The binder, a nanobody, covers a patch of an EthD family reductase from Chloroflexota where a helical stretch lies beside a β-strand, with a short loop between them. The patch mixes hydrophobic and charged side chains. Every structure and binding outcome here comes from computation, and none has been measured.

Target: MKLVALYKKPADPEAFEKRYFEGHAPLMEQVPGLQEMKITRFKRTLAGEGFYMMVEMDFGDKETFNAAMQSQEMAAAGKDVNEFAADILTLMIAK

Starting nanobody: QVQLQESGGGLVQAGGSLRLSCAASEHNEDVLAYGWFRQAPGKEREFVAAINEYTDATYYADSVKGRFTISRDNAKRTQYLQMSSLKPEDTAVYYCAARETLGPRFTEEVYAYWGQGTQVTVSS

Modelled complex:
Amino acid sequence: MKLVALYKKPADPEAFEKRYFEGHAPLMEQVPGLQEMKITRFKRTLAGEGFYMMVEMDFGDKETFNAAMQSQEMAAAGKDVNEFAADILTLMIAK
Amino acid sequence: QVQLQESGGGLVQAGGSLRLSCAASEHNEDVLAYGWFRQAPGKEREFVAAINEYTDATYYADSVKGRFTISRDNAKRTQYLQMSSLKPEDTAVYYCAARETLGPRFTEEVYAYWGQGTQVTVSS
């Protein structure tokens, strides 16, 4: 099971990426059961609503995912992302 | 595509030191971490060290902790492996690698880009 974050284009992409990779990603790495974070940056939109960046956070099985979602570390990561990206973030669960 | 080029390999006596360098051909915004692997004759390639591109957090295999130090110079797009207190069992081809993911695993399959390797030989 994966946690998937989609980010719309931030007002300041350089500041967003600095905050994300220097501050936020280390908090996500502390979440128990996280196996991998895959980052995709989008070049251009061909149709529909455009997005800037997608992050896929792989937790493996459902039991590990559910425990991660209830962890204090996930709560801290969630609080952090809301401080800088709440208005551009769509957060989804994927199988 | 980033191209990685190792240098600094050679012959050194046991107890000696050597510094390996890995130069990246260009900046690649998709690269999130760099690492070093090594392969001794007849053995599988094994993880040695890694450094996060954004935080400079470092990680080491147990066999090299306290003896090896990974670092980087962002201005030169170069990372270094300082090897000290070298032992004959450190003899291997050393590979620089780069990955586009983060996570607790330091296995070959998570690394997208590889150098050609540089030989390190430690004599007794």

Numbering is sequential along each chain, not by an antibody scheme. At the start, the binder's CDR3 lies along the target strand around Glu36 and Met37. In CDR1, Asp30 forms a salt bridge with target Arg41, and in CDR2, Tyr54 rests on the helix at target Phe21. All substitutions are in the binder, and each variant is compared with its parent, the best design so far.

## Variant 1: Thr101→Arg

Thr101→Arg makes binding far less likely, by the model. In the parent, this CDR3 threonine hydrogen-bonds to target Glu36 and packs against Glu36 and Lys38. The variant has no reliable pose. Arginine could in principle pair with Glu36, but probably cannot reproduce threonine's close fit.

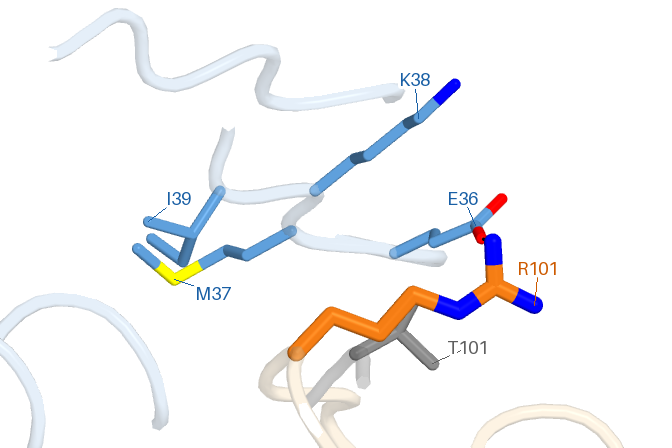
Thr101→Arg beside target Glu36 and Lys38, with the old side chain gray, the new one orange and target residues blue. Here and below, any dashes link polar atoms that lie close in one sampled model; the text counts only contacts that most of the models share.

## Variant 2: Thr101→Ala

With Thr101→Ala, the nanobody is again much less likely to bind, and the model cannot place it confidently. Alanine lacks the hydroxyl that could bond to target Glu36 and offers less packing, so excess bulk is evidently not the only hazard here.

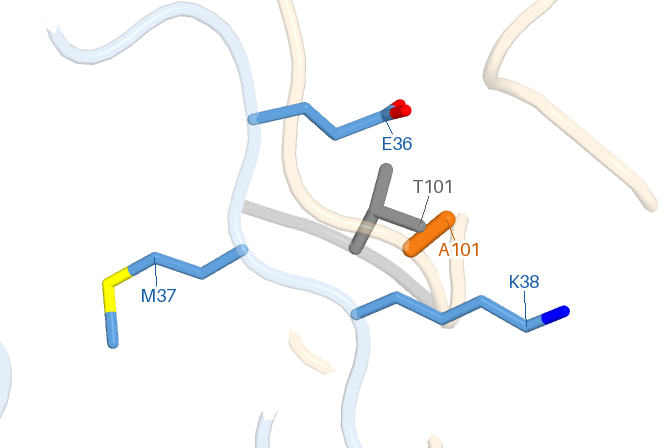
Thr101→Ala, overlaid on the parent's pose, near target Glu36 and Lys38.

## Variant 3: Leu32→Thr/Val110→Arg

The Leu32→Thr/Val110→Arg variant is more likely to bind, by the model, and becomes the parent. In CDR1, Leu32 packed against target Phe21 and Ile39, whereas threonine only grazes Ile39. In CDR3, Val110 hardly reached target Glu36, whereas arginine packs against it and forms a salt bridge.

Binder Arg99 also gains a salt bridge to Glu36, and binder Leu102 trades its packing on target Glu29 for Phe21 and Met37. Both charge pairing and hydrophobic repacking may help, but neither substitution can be credited alone.

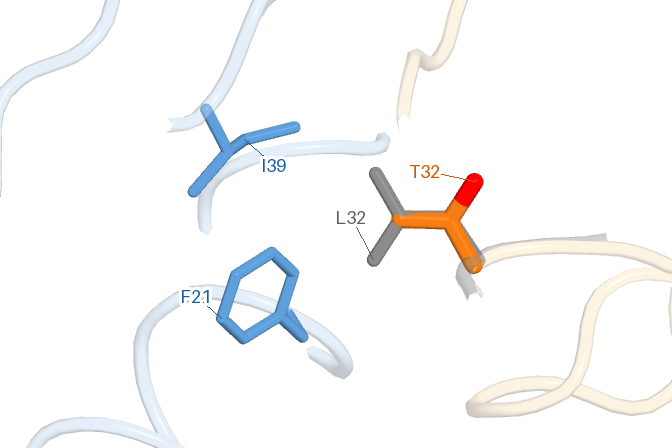
Leu32→Thr with target Phe21 and Ile39.

## Variant 4: Leu102→Lys

The model rates Leu102→Lys far less likely to bind. The parent's CDR3 leucine sits against target Phe21, Met37 and Ile39, and its backbone hydrogen-bonds to that of Met37. No dependable pose remains with lysine, plausibly because burying a charge among these hydrophobic residues is costly.

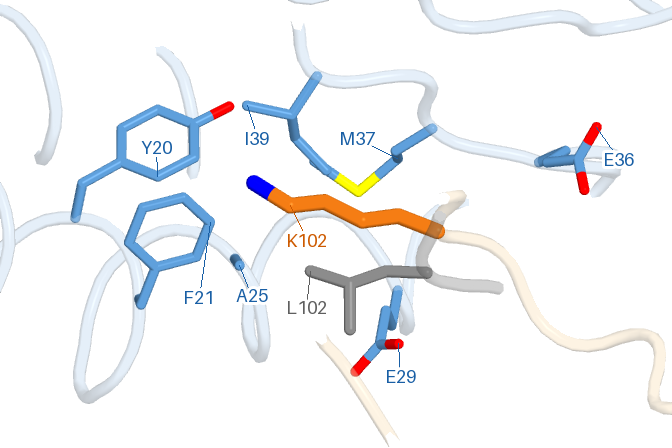
Leu102→Lys, overlaid on the parent's pose, among target Phe21, Met37 and Ile39.

## Variant 5: Leu102→Phe

Leu102→Phe also sharply lowers the modelled likelihood of binding, leaving the pose uncertain. Phenylalanine is hydrophobic, but its rigid ring may not fit where leucine meets target Phe21, Met37 and Ile39.

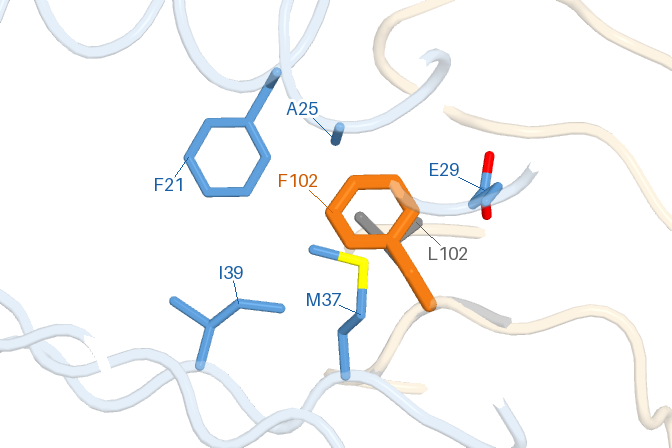
Leu102→Phe, overlaid on the parent's pose, near target Phe21, Met37 and Ile39.

## Variant 6: Thr55→Phe

A nanobody carrying Thr55→Phe is much less likely to bind, by the model. This CDR2 threonine only brushes the target helix at Phe21, Glu22 and Pro26. The variant finds no convincing pose, suggesting that the light contact leaves too little room for a ring.

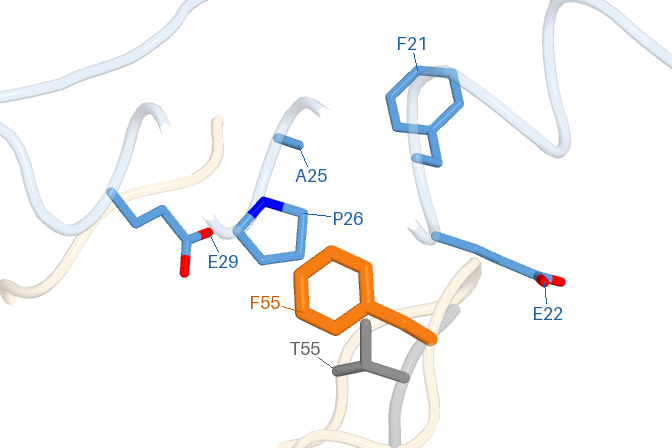
Thr55→Phe facing target Phe21, Glu22 and Pro26.

## Variant 7: Thr101→Glu

For Thr101→Glu, the model finds binding far less likely and settles on no pose. Glutamate is longer than threonine and would put a negative charge beside target Glu36, in place of a hydrogen-bond donor. Nearby target Lys38 apparently does not compensate.

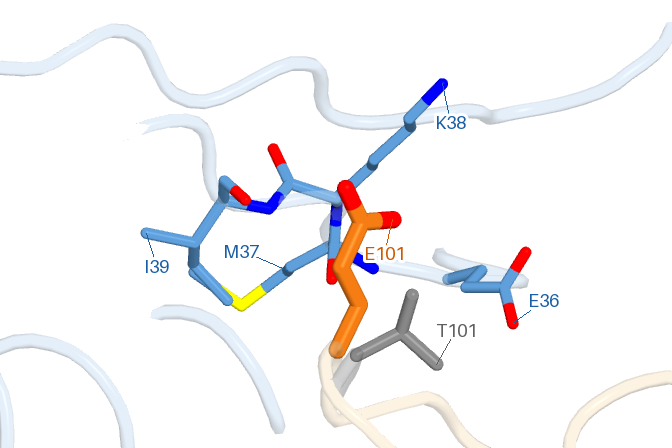
Thr101→Glu, overlaid on the parent's pose, by target Glu36 and Lys38.

## Variant 8: Leu102→Ile

Leu102→Ile leaves the design much less likely to bind, by the model, with no trustworthy pose. Isoleucine matches leucine in size and hydrophobicity but branches closer to the backbone. Shape therefore seems to matter, either for packing or for the backbone bond to target Met37.

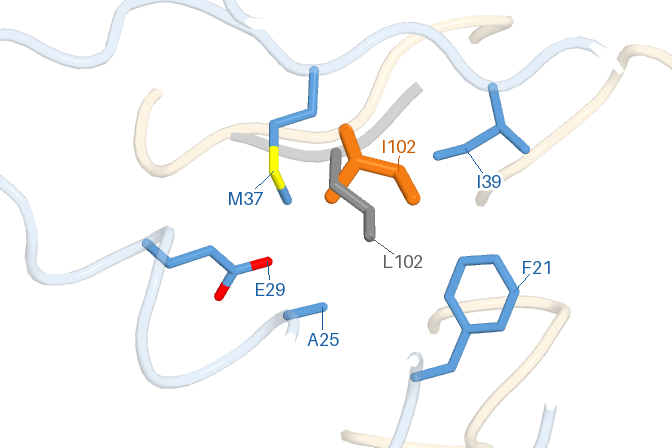
Leu102→Ile among target Phe21, Met37 and Ile39.

## Variant 9: Thr55→Tyr/Leu102→Gly

Together, Thr55→Tyr/Leu102→Gly make predicted binding far less likely, and the pose is unresolved. Tyrosine brings another ring to where threonine skimmed the target helix, while glycine removes the side chain that packed on target Phe21, Met37 and Ile39. Either could be responsible.

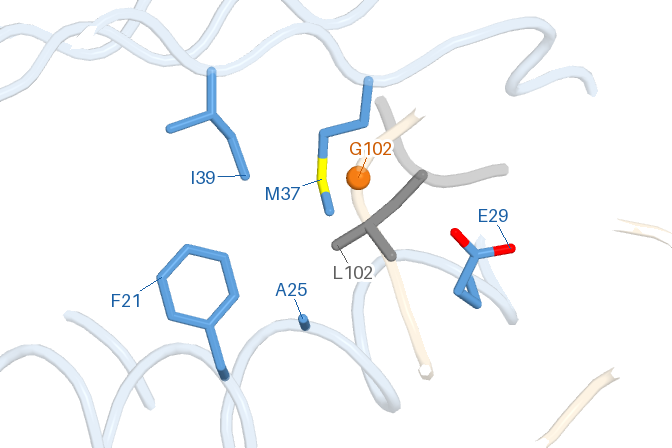
Leu102→Gly with target Phe21, Met37 and Ile39.

## Variant 10: Gly103→Arg

By the model, Gly103→Arg is much less likely to bind. The parent's CDR3 glycine makes a backbone hydrogen bond to target Glu29, and the variant cannot be placed reliably. Despite that acidic neighbor, arginine may crowd the interface or disfavor a bend that glycine allows.

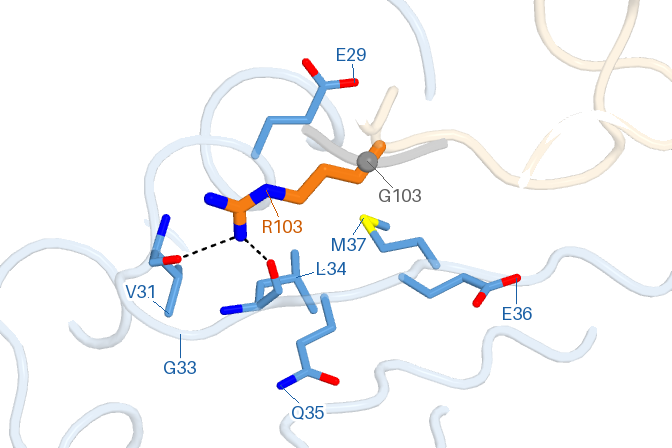
Gly103→Arg near target Glu29, Leu34 and Gln35.

## Variant 11: Thr101→Met

Thr101→Met is far less likely to bind, and the model offers no firm pose. Methionine could pack but cannot donate a side-chain hydrogen bond to target Glu36. With arginine, alanine and glutamate also disfavored, the position appears to need threonine's compact shape, its hydroxyl, or both.

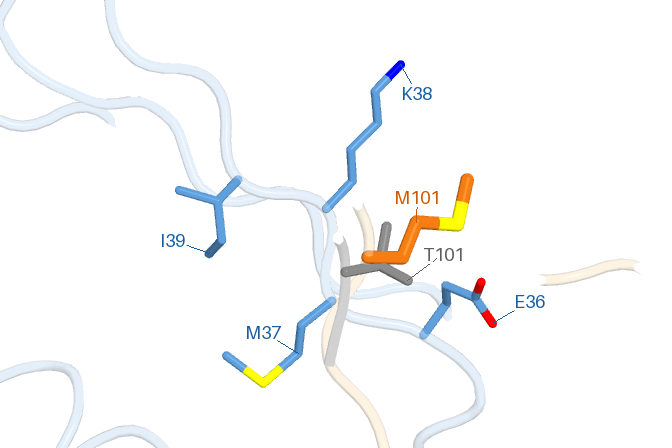
Thr101→Met beside target Glu36 and Lys38.

## Variant 12: Arg99→Leu/Arg105→Lys

The modelled chance of binding falls steeply with Arg99→Leu/Arg105→Lys, and no clear pose emerges. Leucine cannot keep Arg99's salt bridge to target Glu36. Lysine retains the charge of Arg105 but may pack differently on target Gln35. The lost salt bridge is a reasonable suspect, though it is not tested separately.

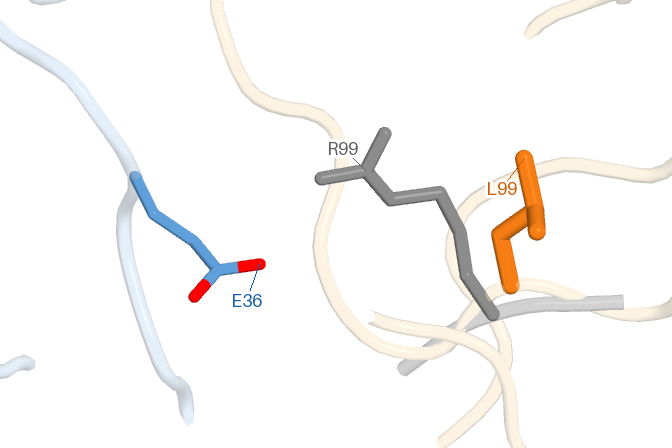
Arg99→Leu, overlaid on the parent's pose, with target Glu36.

## Variant 13: Gly103→Gln/Arg110→Gly

The model makes Gly103→Gln/Arg110→Gly much less likely to bind and leaves its placement in doubt. Glutamine adds bulk where the binder backbone bonds to target Glu29, and glycine gives up Arg110's packing and salt bridge with target Glu36. Their effects cannot be separated.

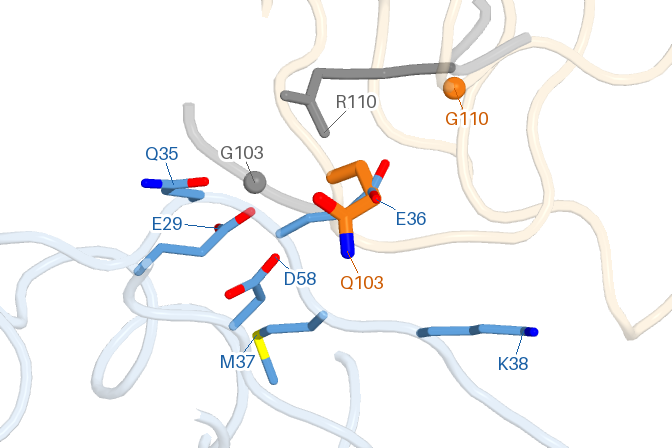
Gly103→Gln/Arg110→Gly, overlaid on the parent's pose, around target Glu29, Gln35 and Glu36.

## Variant 14: Glu100→Asp/Leu102→Arg

With Glu100→Asp/Leu102→Arg, binding is far less likely, by the model, and no credible pose survives. Glu100, in CDR3, made only glancing contact with target Ile39. Arginine puts a charge at leucine's hydrophobic site, as lysine did, making it the likelier cause, although aspartate may contribute.

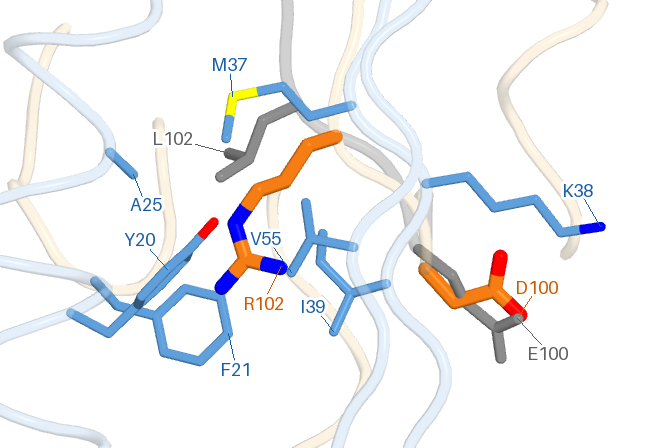
Glu100→Asp/Leu102→Arg, overlaid on the parent's pose, near target Phe21, Met37 and Ile39.

## Variant 15: Glu29→Pro

Glu29→Pro, in the binder's CDR1, is more likely to bind, by the model, and is carried forward. The backbone hydrogen bond to target Arg41 is present before and after, so the contacts do not explain the gain. Proline may stiffen the loop in a suitable shape.

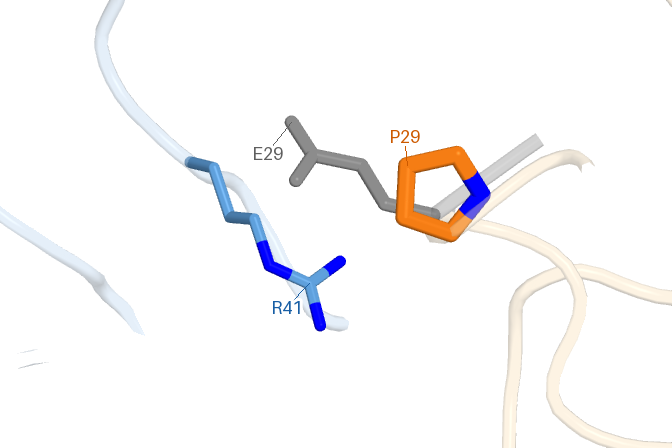
Binder Glu29→Pro next to target Arg41.

## Variant 16: Ala33→Gly

Ala33→Gly makes the nanobody more likely to bind in the model, and this variant becomes the parent. Neither residue at this CDR1 position touches the target consistently. The benefit is presumably indirect, perhaps from giving neighboring loops room to settle.

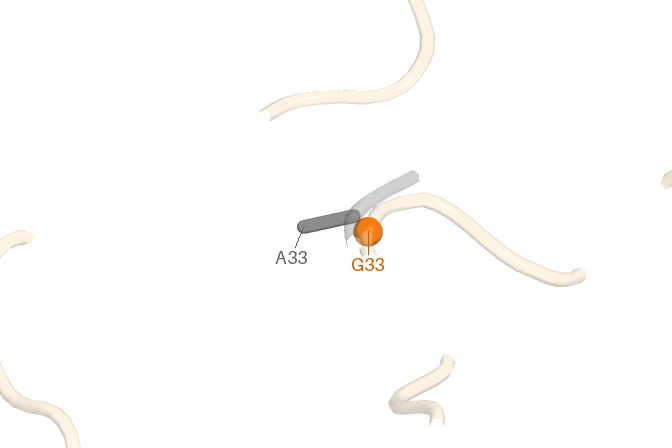
Ala33→Gly, with no target residue close enough to draw.

## Variant 17: Val31→Ile/Arg110→Val

Val31→Ile/Arg110→Val is far less likely to bind, by the model. Position 31, in CDR1, has no lasting target contact with either side chain. Restoring Val110 reduces the packing and salt bridge with target Glu36 to a faint touch, and binder Arg99 loses its bridge too. Binder Arg105 swaps packing on target Gln35 for a hydrogen bond to its backbone. This supports a role for Arg110, though an indirect effect of Ile31 is not excluded.

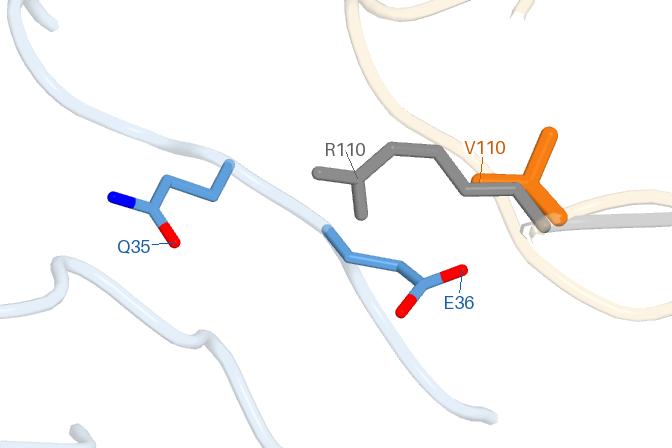
Arg110→Val with target Gln35 and Glu36.

## What the target asks of a binder

The best design is variant 16, carrying Glu29→Pro/Leu32→Thr/Ala33→Gly/Val110→Arg. By the model, it is far more likely to bind than the starting nanobody, and its interface is confidently predicted.

Final nanobody: QVQLQESGGGLVQAGGSLRLSCAASEHNPDVTGYGWFRQAPGKEREFVAAINEYTDATYYADSVKGRFTISRDNAKRTQYLQMSSLKPEDTAVYYCAARETLGPRFTEERYAYWGQGTQVTVSS

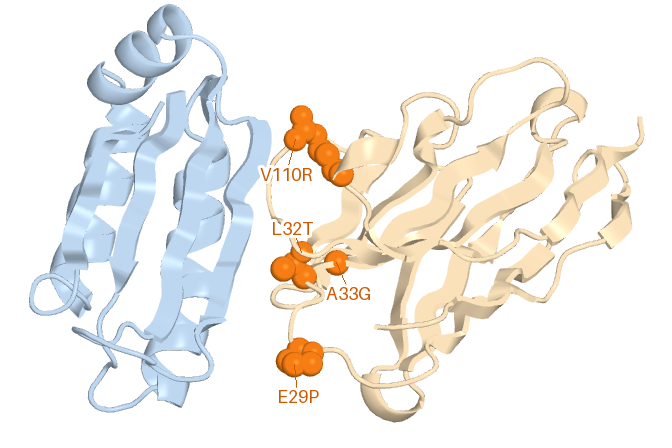
The final complex, with the target pale blue, the binder pale orange and side chains that differ from the start as orange spheres.

The predictions favor a closely fitted CDR3. They prefer leucine at binder position 102, packed against target Phe21, Met37 and Ile39 and bonded backbone to backbone with Met37. Target Glu36 is best met by a small hydrogen-bond donor, Thr101, with positive partners at Arg99 and Arg110, though the evidence for those arginines comes from paired substitutions. Gly103 keeps the binder backbone close to target Glu29, while Pro104 and Arg105 cover target Leu34 and Gln35.

Outside CDR3, binder Asp30 pairs with target Arg41 and binder Tyr54 packs on target Phe21, although neither is varied here. The model also favors Pro29 and Gly33 in CDR1, possibly for loop shape. It disfavors aromatic bulk at binder position 55, a large side chain at 103, loss of the positive charges around target Glu36, and every replacement tried for Thr101 or Leu102, even one as conservative as leucine to isoleucine.